# Reshaping a minibinder for a PurM-like protein

The target was a PurM-like N-terminal domain-containing protein from Bacillaceae. Its binding site comprised a β-strand, the loops on either side and a tyrosine from a nearby helix.

Target sequence: MRDVLFLPFADGMELAVAADGSAAVGDKPGDVVSAPADVVAYFAARVALMELVSVGAEAKAVVLQNFIADDRWEALCRGVRRTCRELGIDLPITGSTESNFPTVQSALGVTAIGTVANERKRIGITPEEAKFAVIGRPLVGSAVLSHPEWVAPLPLFAALLRTPYIYELIPIGSKGIYYEWTQLLAANGRQGRACACPLPLFSSGGPATSVLVSYDPDGEREIKKQAGSLFFPLHVEW

Starting binder, 80 residues: MSKIERFNEIVRKRAKELGLSDEEAEEIIEDLGISDFNDEDLKELDMMNAAVFVKLGDRSYLVGIKFKDGEVKLLGLEEV

The predicted pose of the binder on its target:
């Protein structure tokens, strides 16, 4: 099941909604992971926007819910705008700040809203002969900041969206690579028997530092060229 | 005891902890398909993480395996 809500909108088109939250990550004394506010918003927007565009949606807006402080709004917007710029898009940002009471932990909500034409949905379109790979490494916590070279860059992700050999893309979330692979297969009416990968299959993917792709084997050389050392084949039996 | 025999004993122990019969544990081991692997097979799989889905009647199990430095390690055996 994809982490995108689809709502009726117009003939042949749906609204698509994806969201991500961040808690206990920031620059407050009670935060578990230390990071500047713009970096927090960058990664929350990364997750929400990657989920949204991966299903074939065109992004239209971002809603930003600031539970950190009034004086963080501009930094949070800078983070969201950086995510958009790296994806090659420019979106209006709206939202609100709740600041009635001081808090000791950071919290943030990001909602990405878009539209998807039914014929452009990238769900359940993987043919039986497809191959699979993970682009990037699953990282959590401070490792995300200390190993940016292992995070799938958003410009690479945007290039993969345009690559004709790519069928589906699924950002790796908290349940890990194996889970996302089983969900991709289920959306295609299939059940996997086995998979193997140099990456840990059950570890959390944090803020979608990696993405699972299904692809036409004829395009493998081109995909490997784009991804370089971030290309990890997923060897499967299904 | 061989590397694979040692691994299979760990699988049997974990299966017993889950309440599986000896016969069910052997069915899992057979479905994993690695009992006849030699040292060359293990080296070819070096540093791989594997997940194998095993169906026993109406129940399903997920087996996680790590191949490292010519050895094989059980990462987990869980009902799903």
């Amino acid at each position: 099941m994809r982490d995108v809500l689809f709502l009726p909108f117009a003939d042949g088109m749906e609204l698509a909604v994806a969201a991500d939250g961040s808690a206990a990550v920031g620059d407050k004394p009670g935060d578990v992971v230390s990071a500047p506010a713009d970096v927090v918003a960058y990664f929350a927007a990364r997750v929400a926007l990657m989920e949204l565009v991966s299903v074939g949606a065109e992004a239209k807006a971002v809603v930003l819910q600031n539970f950190i402080a009034d004086d963080r709004w501009e930094a949070l917007c800078r983070g969201v705008r950086r995510t958009c710029r790296e994806l090659g898009i420019d979106l209006p940002i709206t939202g609100s700040t709740e600041s009635n009471f001081p808090t000791v932990q950071s919290a943030l909500g990001v909602t990405a809203i878009g539209t998807v034409a039914n014929e452009r949905k990238r769900i359940g379109i993987t043919p039986e002969e497809a191959k699979f790979a993970v682009i990037g490494r699953p990282l959590v916590g401070s490792a995300v900041l200390s190993h940016p070279e292992w995070v799938a860059p958003l410009p690479l992700f945007a290039a993969l969206l345009r690559t004709p050999y790519i069928y589906e893309l699924i950002p790796i979330g908290s349940k890990g690579i194996y889970y996302e692979w089983t969900q991709l297969l289920a959306a295609n009416g299939r059940q996997g028997r086995a998979c193997a990968c140099p990456l840990p299959l059950f570890s959390s993917g944090g803020p979608a530092t990696s993405v699972l792709v299904s692809y036409d084997p004829d395009g493998e050389r081109e995909i490997k060229k784009q991804a370089g050392s971030l290309f990890f084949p997923l060897h499967v039996e299904w | 005891m061989s590397k694979i025999e040692r691994f299979n004993e760990i699988v049997r122990k974990r299966a017993k902890e889950l309440g599986l019969s000896d016969e069910e544990a052997e069915e899992i081991i057979e479905d994993l398909g690695i009992s006849d692997f030699n040292d060359e097979d293990l080296k070819e799989l070096d540093m791989m993480n594997a997940a194998v889905f095993v169906k026993l009647g109406d129940r399903s199990y997920l087996v996680g395996i790590k191949f490292k430095d010519g050895e094989v390690k059980l990462l987990g055996l869980e009902e799903v």

All structures and binding outcomes were computed, not measured. In the starting model, the binder's first strand paired with target Arg193, Cys195 and Cys197 through backbone hydrogen bonds. Throughout, residues numbered above 80 belong to the target, and the others to the binder.

## Candidate 1: L18A/N49L/A50V

Binder Leu18, in the first helix, had no steady target contact. On the first strand, Asn49 hydrogen-bonded to the backbone of target Cys197, Pro198 and Leu199 and lay against Leu201, while Ala50 touched Ala196.

By the model's reckoning, this variant was a far weaker binder than the starting design. It could not be placed confidently, leaving the responsible swap unknown.

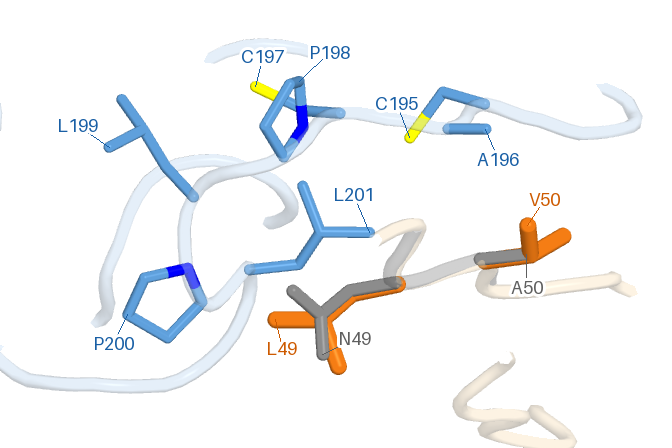
N49L/A50V laid onto the earlier pose beside target Cys195 to Leu201, with old side chains gray, new ones orange and target residues blue. The close-ups each come from a single predicted structure, whose polar contacts are dashed; the text follows the consensus of the predictions, so the two can differ.

## Candidate 2: D31N/F37W/F53R

Binder Asp31, in the second helix, made a backbone hydrogen bond with target Arg193, and loop residue Phe37 had no lasting contact. First-strand Phe53 rested against Gln191 and Arg193, pairing with the latter's backbone.

According to the structural model, these swaps greatly increased binding, giving a new best design so far. Asn31 and Arg53 kept the backbone bonds, Arg53 packed against Gln191 alone, and Trp37 stayed unengaged. A flexible polar side chain may have suited this polar patch, although no swap was isolated here.

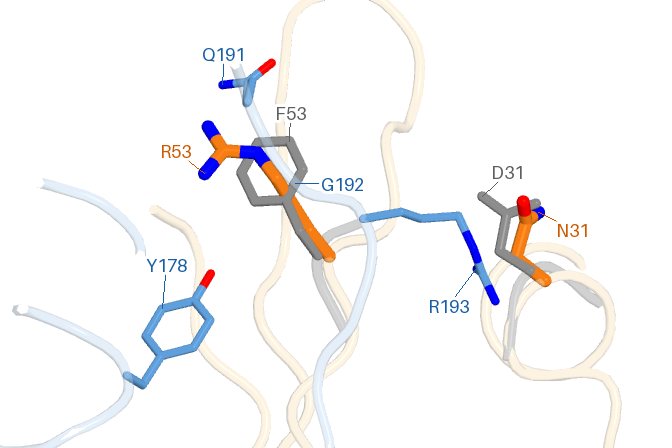
F53R and D31N near target Gln191 and Arg193.

## Candidate 3: E27Q

Binder Glu27, in the second helix, made no regular contact with the target.

The model flagged E27Q as probably indistinguishable from the best design so far, and it was not kept. Gln27 was equally uninvolved, which probably explained why removing the charge mattered little.

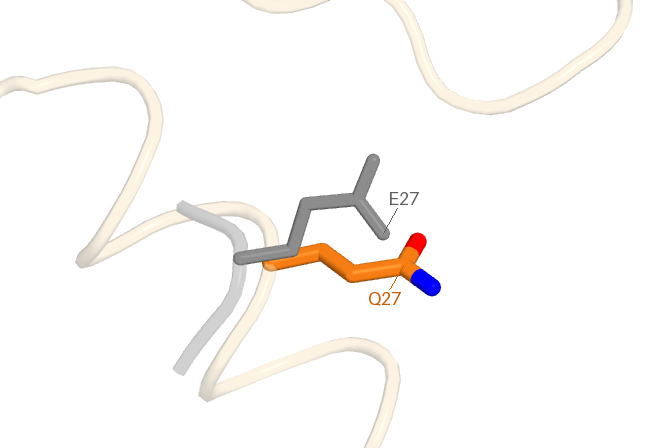
E27Q, with no target residue near enough to draw.

## Candidate 4: A50M/A51Y/G64W

Binder Ala50 grazed target Cys195, Ala196 and Leu201. Ala51 paired with the Cys195 backbone and nestled against Tyr178 and Phe202, while second-strand Gly64 just reached Phe202.

After these swaps, the binder was predicted to bind far more loosely. No reliable pose emerged. All three added bulk, so crowding was a plausible cause.

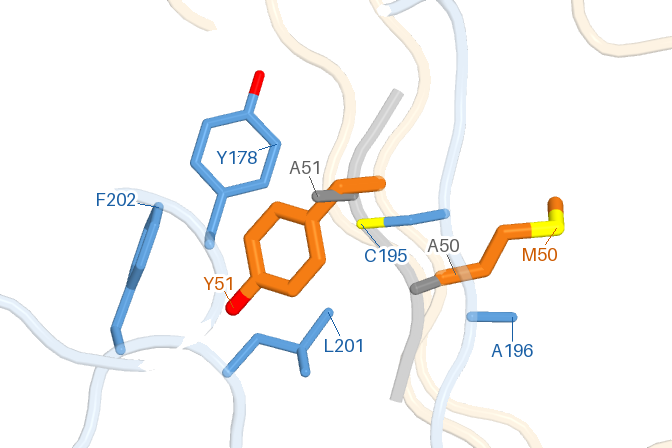
A51Y and A50M near target Tyr178, Ala196 and Phe202.

## Candidate 5: R53Y

Binder Arg53 lay against target Gln191 and paired with the Arg193 backbone.

Predicted binding with R53Y worsened sharply. Tyr53 kept the pairing, touched both residues and hydrogen-bonded to Gln191, but binder Met48 lost its packing against Ala196, as did Asn49 against Leu199. The ring may have gained local contacts at the expense of the fit farther along the strand.

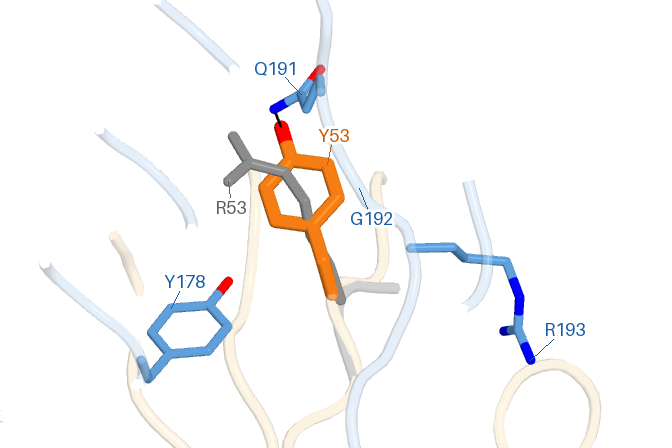
R53Y beside target Gln191 and Arg193.

## Candidate 6: A51Y

The methyl group of binder Ala51 sat against target Tyr178 and Phe202.

By the model's reckoning, A51Y made a far weaker binder than the best design so far. This swap alone left no confident placement, suggesting that another ring could not fit beside the two target aromatics.

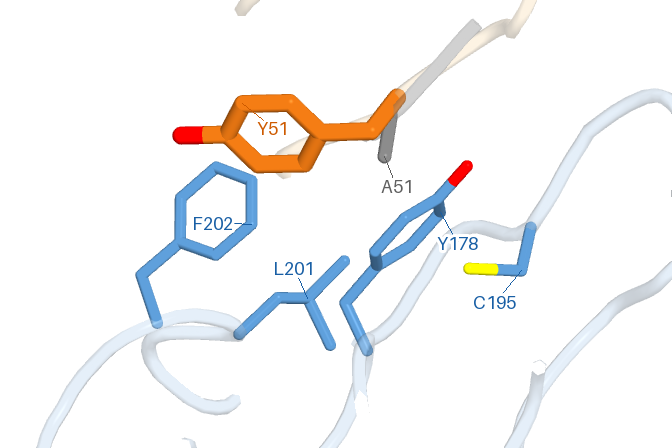
A51Y beside target Tyr178 and Phe202.

## Candidate 7: A51T

Besides touching those aromatics, binder Ala51 paired with the backbone of target Cys195.

According to the structural model, A51T decreased binding. The binder adopted a different pose, in which Thr51 made a backbone hydrogen bond with Tyr178 and touched Ala196, losing the Cys195 pairing. Even a small branched side chain apparently disturbed the fit.

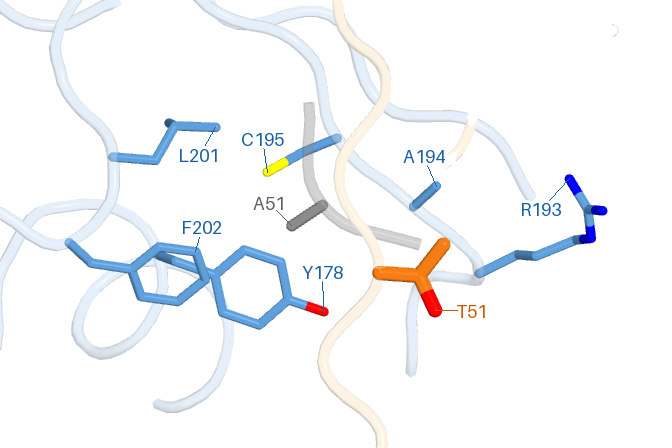
A51T among target Tyr178, Ala194 and Cys195.

## Candidate 8: A50E/A51E/R53L

Binder Ala50 lightly touched the target around Ala196, Ala51 faced Tyr178 and Phe202, and Arg53 met Gln191.

The model flagged this combination as probably much looser than the best design so far. Without a dependable pose, contacts could not explain the result, though placing a charge against the aromatics may have contributed.

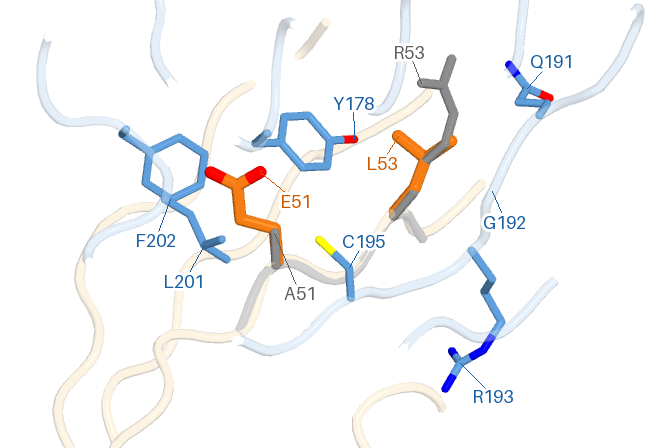
A51E and R53L laid onto the earlier pose near target Tyr178, Gln191 and Phe202.

## Candidate 9: M48F/N49T/A50L

Binder Met48 covered target Ala196 to Pro198. Asn49 hydrogen-bonded to the backbone from Cys197 to Leu199 and lay along Leu199 to Leu201, while Ala50 made only glancing contacts.

After these swaps, the binder was expected to bind about as before, and they were not kept. Phe48 packed only against Ala196, and Leu50 remained peripheral. Thr49 retained the bonds to Cys197 and Leu199 and touched Leu201 and Phe202. Binder Leu75 replaced Leu62 against Phe202, so gains and losses may have balanced.

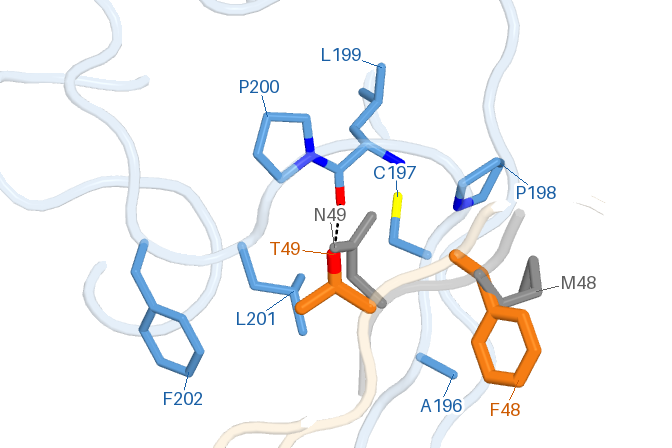
N49T and M48F along target Ala196 to Phe202.

## Candidate 10: A50K/A51E/R53H

Binder Ala50 skimmed the target strand, Ala51 contacted Tyr178 and Phe202, and Arg53 leaned on Gln191.

Modelled binding with these swaps worsened greatly. Lys50 touched Ala196 and formed a salt bridge with target Glu237, and Glu51 kept alanine's contacts. However, His53 lost Gln191, Asn31 lost its bond to Arg193, and Asn49 no longer packed against Leu199. These losses, or the cost of burying Glu51, may have outweighed the salt bridge.

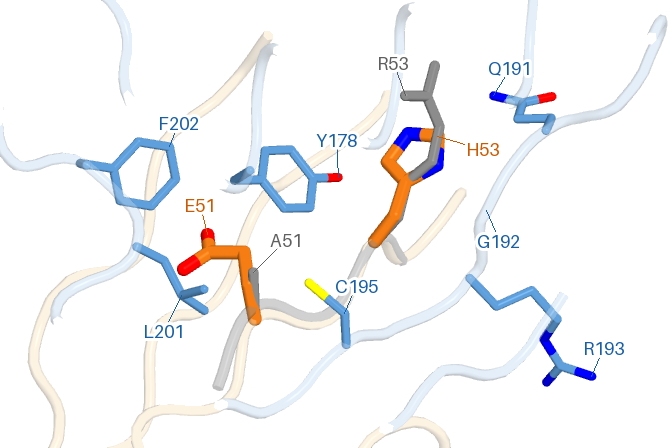
A51E and R53H near target Tyr178, Arg193 and Phe202.

## Candidate 11: N49E

Binder Asn49 paired with target Cys197, hydrogen-bonded to the Pro198 and Leu199 backbone, and lay along Leu199 to Leu201.

By the model's reckoning, the N49E variant was a stronger binder, and it became the best design so far. Glu49 kept the pairing, touched Pro200 and Leu201, and hydrogen-bonded to the Leu201 backbone. Binder Met47 gained packing against Pro198 and Leu199, and Ala50 against Ala196, although Leu62 lost Phe202. The longer side chain probably let its carboxylate reach a backbone NH, seating the binder better against the loop.

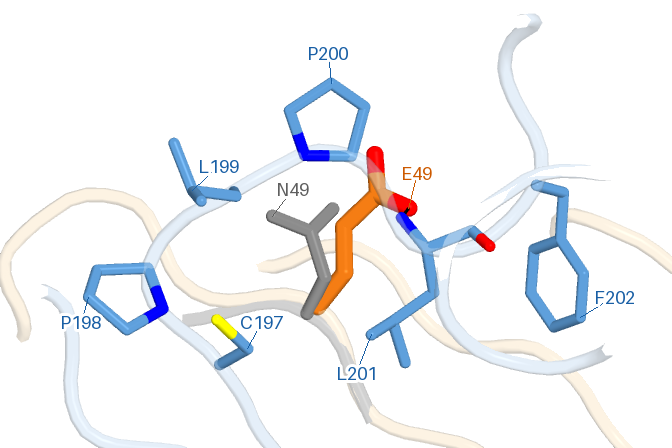
N49E beside target Cys197 to Phe202.

## Candidate 12: M47F/A51Q/L75M

Binder loop residue Met47 touched target Pro198 and Leu199. Ala51 met Tyr178 and Phe202, and third-strand Leu75 also reached Phe202.

According to the structural model, these swaps greatly decreased binding. The pose changed, and neither Phe47 nor Met75 held a steady contact. Gln51 kept the Cys195 pairing but exchanged aromatic packing for contact with Ala194 and a backbone hydrogen bond with Tyr178. Bulk at 51 was a plausible cause, though not isolated here.

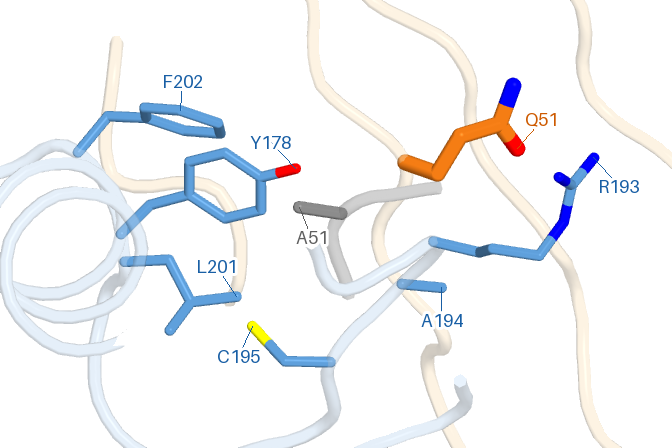
A51Q near target Tyr178, Ala194 and Cys195.

## Candidate 13: L62E

Binder Leu62, on the second strand, rested against target Tyr178.

The model flagged L62E as probably looser than the best design so far. Glu62 still touched Tyr178 and added a hydrogen bond to it, which perhaps failed to repay the cost of stripping water from a carboxylate.

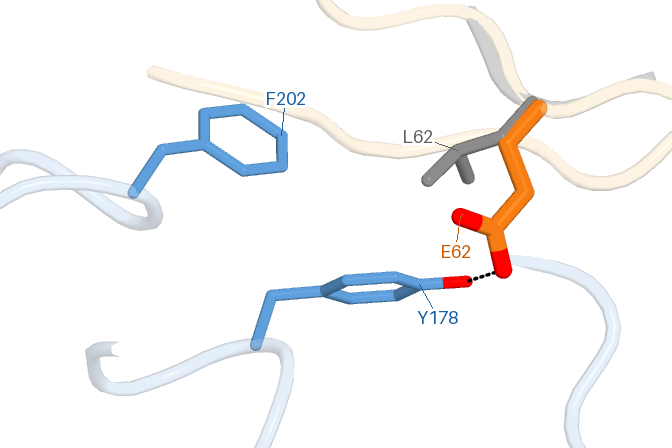
L62E near target Tyr178 and Phe202.

## Candidate 14: E49W/A51V/G64Y

Binder Glu49 hydrogen-bonded to the backbone of target Leu201, Ala51 sat against Tyr178 and Phe202, and Gly64 brushed Phe202.

After these swaps, the binder was predicted to bind much more loosely. Trp49 lay along Leu199 to Leu201 without the Leu201 hydrogen bond, Val51 added contact with Leu201, and Tyr64 pressed against Phe202. Binder Met47 lost its packing, and Met48 traded Ala196 for target His235. The added bulk may have displaced these neighbours.

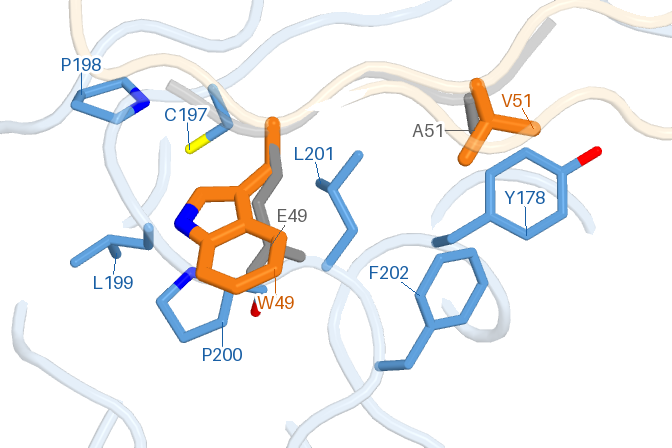
E49W and A51V near target Tyr178, Leu201 and Phe202.

## Candidate 15: E49V

Binder Glu49 paired with target Cys197, touched Pro200 and Leu201, and bonded to the Leu201 backbone.

Computed binding with E49V worsened. Val49 kept the pairing and the Leu201 packing but lost the other contacts, and Ala50 no longer packed against Ala196. Valine's side chain cannot form hydrogen bonds, which probably loosened the hold on the loop.

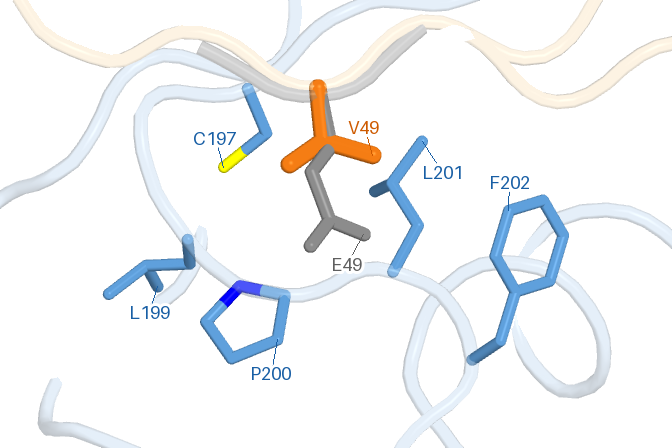
E49V beside target Cys197, Pro200 and Leu201.

## The final design

The best design was candidate 11, carrying D31N/F37W/N49E/F53R. It was predicted to bind far better than the start, with a confidently modelled interface.

Final sequence: MSKIERFNEIVRKRAKELGLSDEEAEEIIENLGISDWNDEDLKELDMMEAAVRVKLGDRSYLVGIKFKDGEVKLLGLEEV

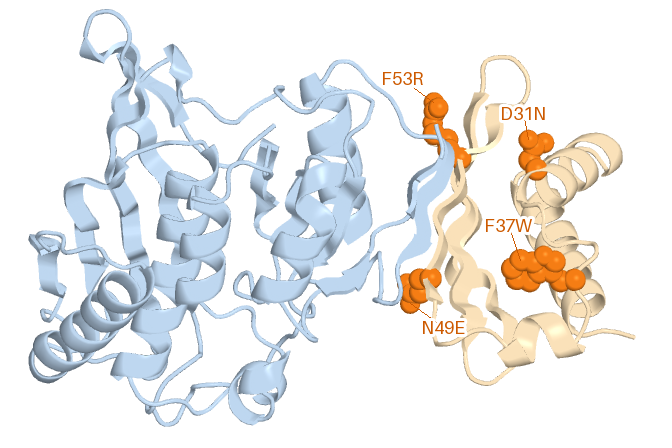
The final complex, with the target pale blue, the binder pale orange and side chains that differ from the start as orange spheres.

## What this target wants from a binder

The predictions favored a binder strand whose positions 49, 51 and 53 paired with target Cys197, Cys195 and Arg193. At 49, they favored a side chain able to hydrogen-bond to the loop backbone, with glutamate doing best. At 51, alanine suited the space beside Tyr178 and Phe202, and every candidate with anything larger fared worse. At 53, arginine was strongly preferred to tyrosine beside Gln191.

Hydrophobic binder residues surrounded this core: Met47 and Met48 near target Pro198, Ala50 on Ala196, Val52 on Ala194, Leu62 on Tyr178 and Leu75 on Phe202. The predictions argued against bulk at 51, a nonpolar side chain at 49, tyrosine at 53 and glutamate at 62, even where a swap added a local contact.